The target is a phage tail assembly protein, or possibly one domain of it.

Target sequence: MVQVRVHETPSAVAESPVKSDQVRDASGRVITLRELDPVQESRLTVAVGPEMAINVMYMNMYAFPAAAVADIDGEEYPLPQNPKQIEGMLAILGKSGLKAISASLRARAKDEDDEATATAAKN

Starting nanobody, numbered sequentially rather than by an antibody scheme: QVQLQESGGGLVQPGGSLRLSCAASGSSRSIYRMGWYRQAPGKQRELVAAIVSGGYTGYADSVKGRFTISRDNAKNTVYLQMNSLKPEDTAVYYCTAATLGYGLYYWGQGTQVTVSS

Predicted structure:
């Protein structure tokens, strides 16, 4: 049974505000991102294997975005432990999910660089 | 912004050795991959060697067995030991760094390596 209500939420904010560790993709899903610590980063390199860990395009476009997903619309996902789990997350994310995550990760990197520069300028 | 400070370039005779160093500063997060590219006059920039924080390395075929890349993760510093240098290794060597998952790459200003008698 499909119940379609085009304006089911017109009286409220069309979409809830996202938190600082979240992004909303083009399909409307709210994706919560984890920040990888050094142990998790090491586990990710083991998960992708030595050949792929050196491949910067693969790491930047696929492996790291997949590893960054902690939650999608309330469903939790653990850190991927092998290439099959990475592929599984990529299939769930699709183009819209990957695009939203990649944009967010790049924006976070720029903000952190700006903050580090401002702190250094203070003395 | 990550700043990269290169050192160790210079003039050396064929068969000689040089050790390049590059220290990264200005980042509050760990550097995932560090490496070296080189560009000879009239040629495209090419990867020489790279190392990721997990210790995996990659080398261009032309330098395998002669060059060794290593890093000190605590200092965010990468080293390139260049042995058995040949005139064709003459180039400007650029240090590179990438933070995890961003697609942003940082480049040093380059250091000249000249292999000539």
């Amino acid at each position: 049974m499909v119940q379609v209500r085009v304006h089911e939420t017109p009286s409220a904010v069309a979409e809830s505000p996202v938190k600082s560790d979240q992004v909303r993709d083009a399909s409307g899903r709210v994706i919560t991102l984890r920040e990888l610590d050094p142990v998790q980063e090491s586990r990710l390199t083991v998960a992708v294997g030595p050949e792929m860990a050196i491949n910067v395009m693969y790491m930047n476009m696929y492996a790291f975005p997949a590893a960054a997903v902690a939650d999608i619309d309330g469903e939790e996902y653990p850190l991927p432990q092998n290439p099959k789990q990475i592929e599984g997350m990529l299939a769930i994310l699709g183009k819209s999910g990957l695009k939203a995550i990649s944009a967010s990760l790049r924006a976070r990197a720029k903000d952190e660089d700006d903050e580090a520069t401002a702190t250094a300028a203070k003395n | 912004q990550v700043q990269l400070q290169e050192s160790g370039g210079g003039l050396v005779q064929p068969g000689g050795s040089l050790r390049l160093s590059c220290a990264a500063s200005g980042s509050s997060r760990s550097i995932y991959r560090m490496g070296w590219y080189r560009q000879a006059p009239g040629k495209q920039r090419e990867l020489v060697a790279a190392i990721v924080s997990g210790g995996y390395t990659g080398y261009a075929d032309s330098v395998k067995g002669r060059f060794t890349i290593s890093r000190d993760n605590a200092k965010n510093t990468v080293y390139l030991q260049m042995n058995s240098l040949k005139p064709e290794d003459t180039a400007v060597y650029y240090c590179t760094a990438a933070t995890l998952g961003y697609g942003l790459y940082y480049w040093g200003q380059g250091t000249q390596v000249t292999v000539s008698s």

Every structure here is computed, and every change in binding is a model's prediction about the interface rather than a measurement.

The first variant carries T57L, in the binder's CDR2. The predicted outcome is a loss of affinity. The original threonine only grazes the target's I54, and with leucine there the model cannot place the binder with confidence. That leaves no reliable new contacts to explain the result, and the starting design remains the running best.

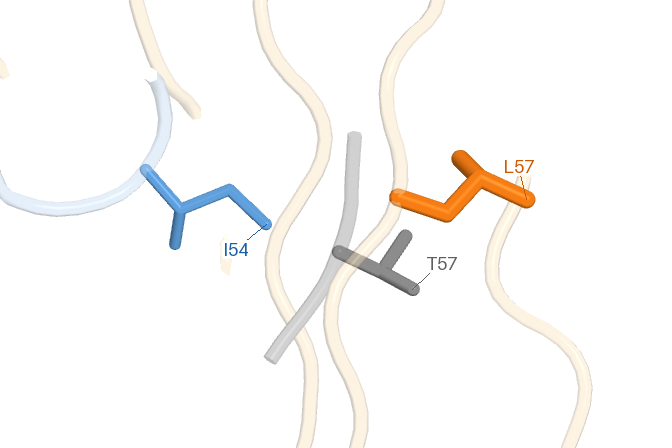
T57L beside the target's I54, with the old side chain in gray, the new one in orange and the target in blue. The close-ups each come from a single predicted structure, whose polar contacts are dashed; a bond that most other predictions lack is treated as absent in the text.

Carrying L100F in CDR3, the binder forms a predicted interaction with the target that is far stronger than that of the running best. The leucine sits against the target's L36, E41 and F64. Phenylalanine keeps E41 and F64 and trades L36 for L44, and its broad, flat ring plausibly fills this largely hydrophobic patch better.

The surroundings shift too. The binder's S30 gains a hydrogen bond to the target's E41, while the side chain of Y102 and the backbone of G103 both engage the target's N60. The binder's Y32 gives up its contact with the target's T45. Some of the benefit may therefore come from how the loops settle around the ring. L100F is carried forward.

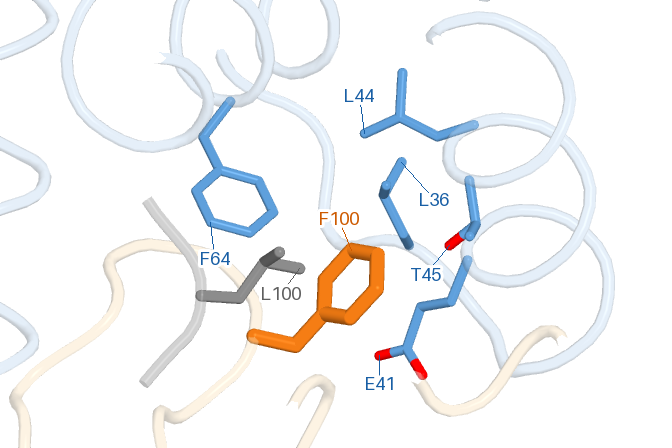
L100F among the target's L36, E41, L44, T45 and F64.

Think of F100W, at the same position, as a neutral substitution for predicted binding. Tryptophan retains the phenylalanine's contacts with the target's E41, L44 and F64, and also reaches L36. The patch seems to prefer an aromatic ring to leucine, without rewarding a larger one any further. F100 stays.

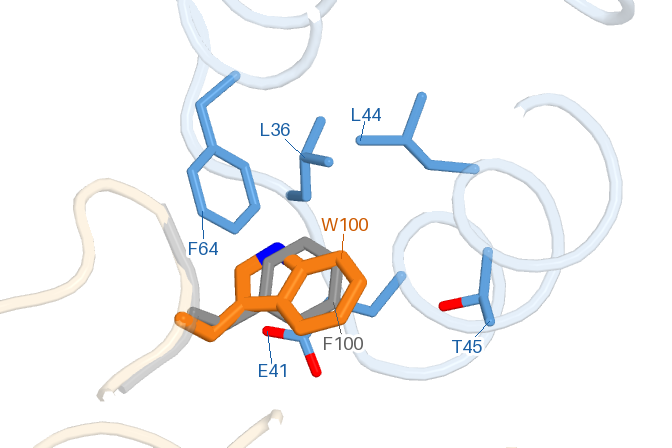
F100W with the target's L36, E41, L44, T45 and F64.

The Y56T variant, in CDR2, is set against the running best, and its modelled binding is far inferior. The tyrosine lies across the target's T45, G49, P50 and A53, where a short loop joins two helices. Such small residues offer a good resting place for a ring. Threonine reaches only P50, and a new contact between the binder's A50 and the target's I54 does not make up for the lost coverage. Y56 is kept.

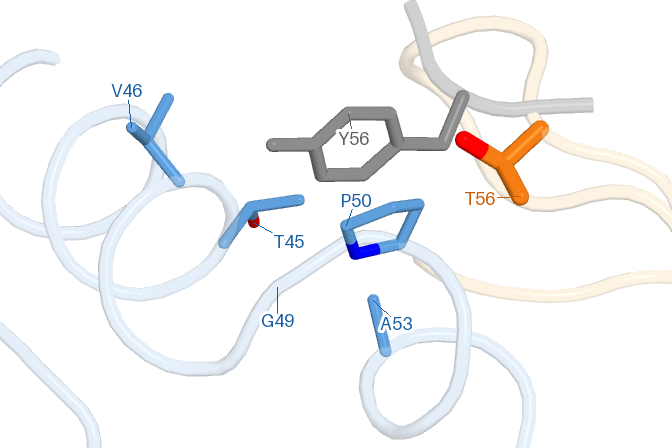
Y56T next to the target's T45, V46, G49, P50 and A53.

With S53V, also in CDR2, the binder is predicted to grip the target about the same. The serine donates or accepts a hydrogen bond at the target's E41 in the starting design, but in the running best it merely brushes T45. Valine settles more fully against that threonine, to no apparent advantage. The running best is unchanged.

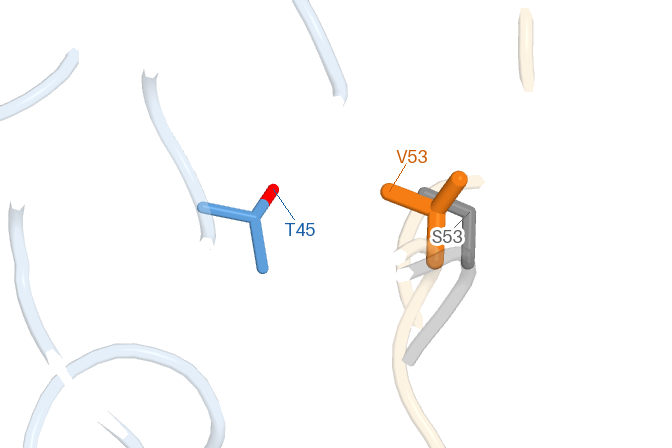
S53V beside the target's T45.

The G54N variant, one residue along, should bind the target more tightly than the running best, according to the model. Glycine has no side chain and hardly meets the target's T45, whereas asparagine rests against it. The binder's A50 also picks up a contact with the target's I54.

Asparagine tolerates many of the backbone shapes that glycine adopts in turns, so it may add surface without straining the loop. Contacts alone are an incomplete explanation, since S53V also reaches T45 and gains nothing. G54N joins L100F in the running best.

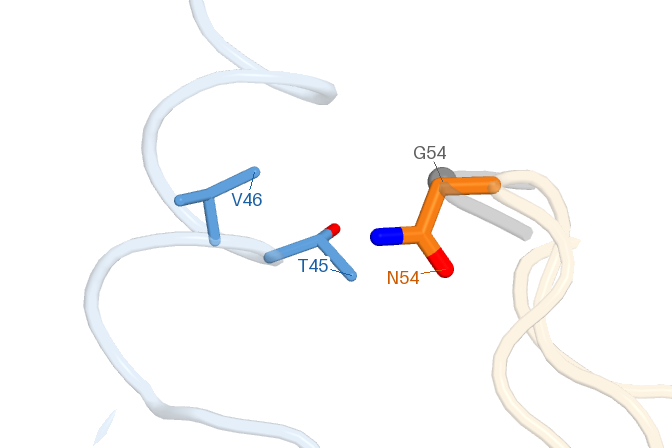
G54N with the target's T45 and V46.

Next comes G101R, in CDR3. The predicted outcome is a large loss of affinity. The glycine lies just within reach of the target's F64 and L105. Arginine extends instead to A109 and E112, forming a salt bridge with the glutamate.

Meanwhile, the binder's R29 loses its contact with the target's A109, and S30 loses its hydrogen bond to the target's E41. R29 already pairs with E112 in the running best, so the newcomer probably crowds an occupied site and disturbs CDR1. A new salt bridge has to be weighed against what it displaces. G101 stays.

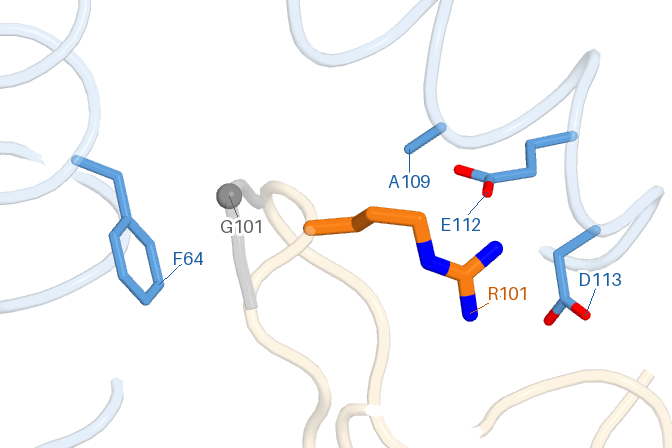
G101R with the target's F64, A109, E112 and D113.

Carrying G103R, further along CDR3, the binder forms a modelled interaction that is far weaker than that of the running best. The glycine's backbone makes a hydrogen bond to the target's N60. Arginine loses that bond and only skims N60 and A109. The binder's L104 also comes away from the target's A109 and D113, and R29 from A109. The loop appears to need glycine's small size or flexibility to sit properly, and the substitution is dropped.

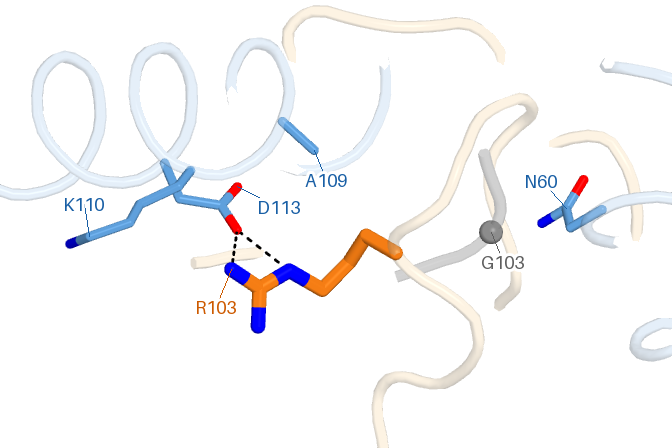
G103R near the target's N60, A109, K110 and D113.

Think of Y32S, in CDR1, as a major downgrade to predicted binding. The tyrosine nestles against the target's A53, M59 and F64 and forms a hydrogen bond to the backbone of A53. Serine also has a hydroxyl, but it is far too short to reach those partners and makes only a glancing contact with E41. Removing the ring likely leaves a hydrophobic gap. Farther away, the binder's Y106 stops resting on the target's D113. Y32 is retained.

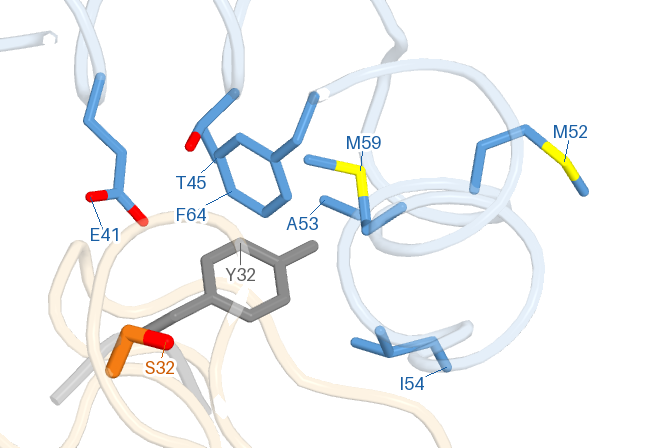
Y32S among the target's E41, T45, M52, A53, I54, M59 and F64.

The V52P variant, in CDR2, is compared with the running best, and its computed binding is far inferior. The valine makes hydrophobic contact with the target's A53 and I54. Proline yields no trustworthy pose, so its contacts are unknown. It restricts the backbone and removes an amide hydrogen, which could distort the start of the loop. The valine stays.

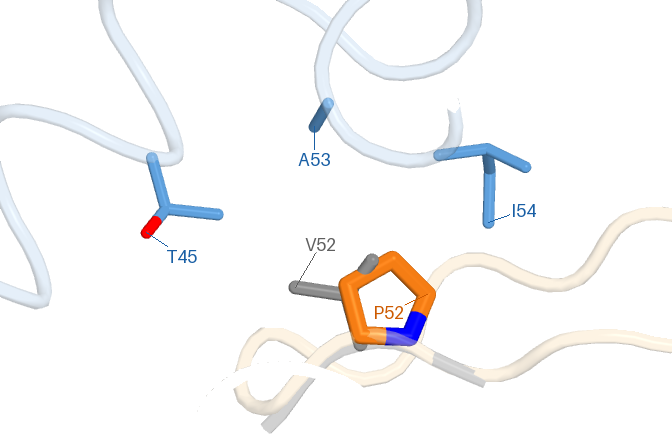
V52P, with the variant laid onto the earlier design's pose, beside the target's T45, A53 and I54.

With S30Y in CDR1, the binder is predicted to grip the target less well. The serine makes a hydrogen bond to the target's E41, while tyrosine scarcely meets that residue, probably because its hydroxyl sits too far from the backbone. The binder's N54 and Y106 also lose their respective contacts with the target's T45 and D113. The variant is set aside.

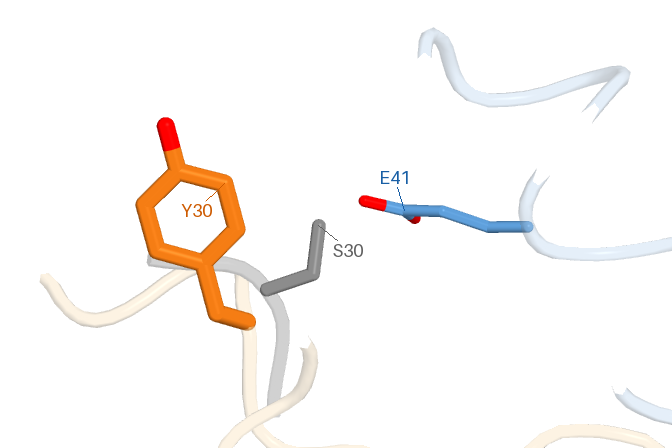
S30Y beside the target's E41.

The S30I variant is expected to bind the target less tightly than the running best. Isoleucine has no side-chain donor for the target's E41 and makes little contact with it, and the binder's A50 slips off the target's I54. Both replacements at position 30 forfeit the same hydrogen bond, which suggests that a short polar side chain suits this glutamate. S30 remains.

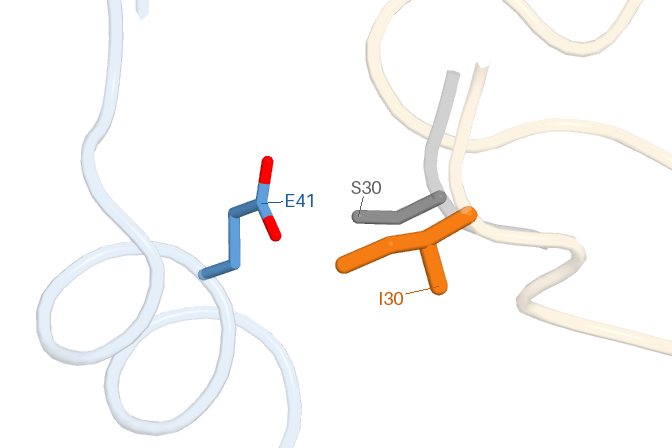
S30I beside the target's E41.

G103N returns to CDR3. The predicted outcome is a loss of affinity. Asparagine preserves the glycine's backbone hydrogen bond to the target's N60, adds one through its side chain, and rests on V56 and N60. The binder's A98, however, loses contact with the target's V56.

The richer local contacts do not account for the decline. Taken with the larger loss for arginine, the result suggests that a side chain here interferes with the loop's fit, even when it finds partners of its own. G103 is kept.

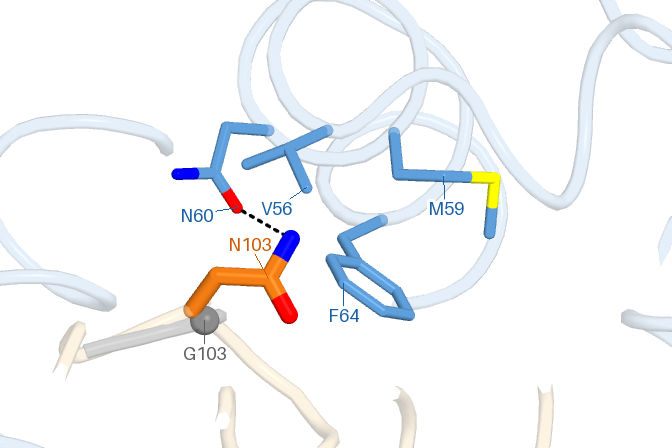
G103N with the target's V56, M59, N60 and F64.

Carrying R29T in CDR1, the binder forms a predicted interaction that is weaker than that of the running best. Arginine lays its long side chain against the target's A109 and makes a salt bridge with E112. Threonine, short and uncharged, does neither and only just reaches E112. The binder's Y106 also loses its contact with the target's D113. Length and positive charge probably both help along this acidic stretch of helix, and R29 stays.

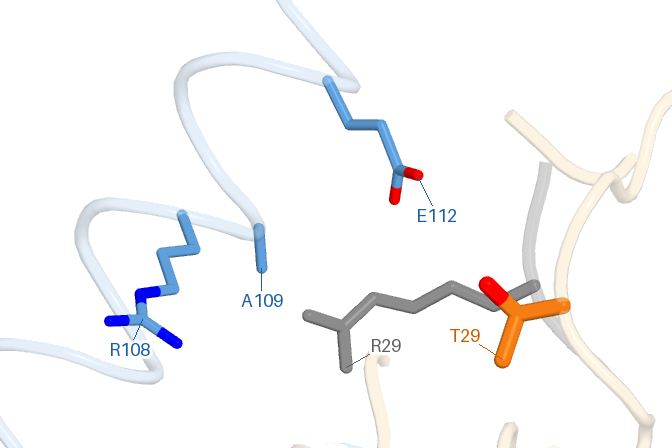
R29T near the target's R108, A109 and E112.

Think of Y56H, in CDR2, as a downgrade to modelled binding. Like threonine before it, histidine holds on to the target's P50 but loses the tyrosine's contacts with T45, G49 and A53. The binder's A50 also lets go of the target's I54. Aromatic character alone seems insufficient, as the smaller, more polar ring does not span this surface. The tyrosine is retained.

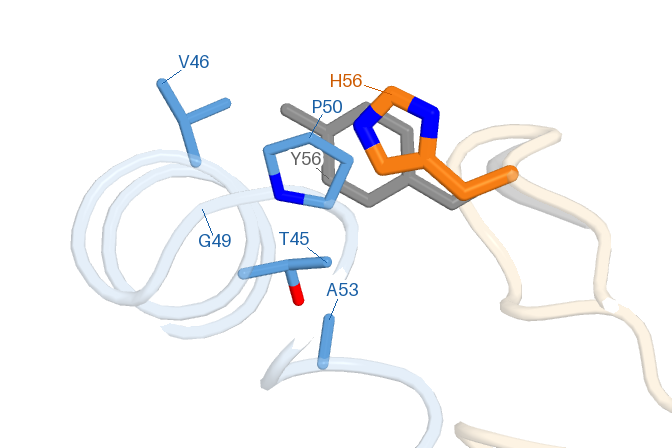
Y56H next to the target's T45, V46, G49, P50 and A53.

The Y105F variant, in CDR3, is set against the running best, and its predicted binding is indistinguishable. Both rings lie against the target's V56, so the hydroxyl appears dispensable. The binder's Y32 loses its hydrogen bond to the backbone of the target's A53 without an evident penalty, hinting that the cost of Y32S comes mainly from losing the ring. Y105 stays.

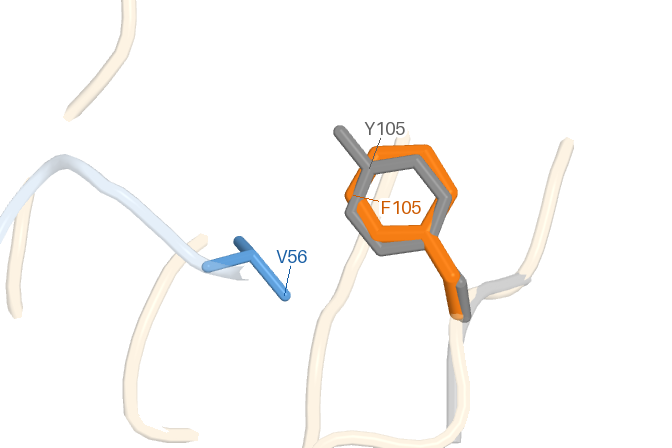
Y105F against the target's V56.

The best design overall carries L100F and G54N. It is predicted to bind far better than the starting nanobody, although the model is only moderately confident in its interface.

Final sequence: QVQLQESGGGLVQPGGSLRLSCAASGSSRSIYRMGWYRQAPGKQRELVAAIVSNGYTGYADSVKGRFTISRDNAKNTVYLQMNSLKPEDTAVYYCTAATFGYGLYYWGQGTQVTVSS

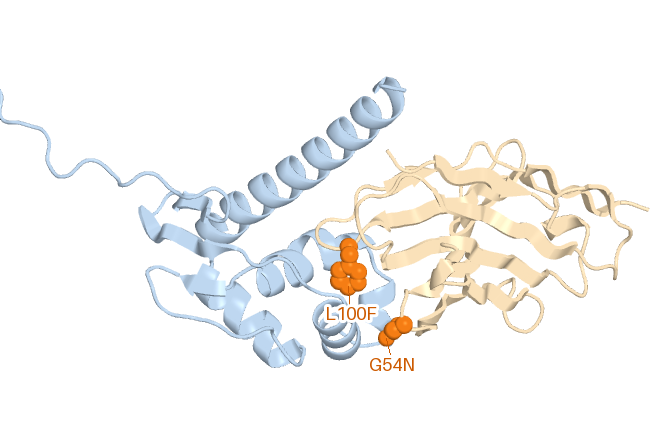
The whole final complex, with the target in pale blue, the binder in pale orange and the side chains that differ from the start as orange spheres.

Against this target, the predictions favor well-placed aromatic rings. The binder's position 100 does best with phenylalanine or tryptophan against the target's E41 and F64. Y32 covers the target's A53, M59 and F64, and Y56 spans its T45, G49, P50 and A53. At binder position 105, either tyrosine or phenylalanine serves against the target's V56.

Around those rings, the favored binder has a long, positive arginine at 29 for the target's E112, a small serine at 30 for E41, an asparagine at 54 against T45, and a valine at 52 against A53 and I54. Position 53 accepts serine or valine.

The predictions argue against shrinking the binder's Y32 or Y56, putting bulk at 30, or introducing proline at 52 or leucine at 57. They also favor keeping the CDR3 glycines at 101 and 103, where even side chains that form a new salt bridge or hydrogen bond lower the expected affinity.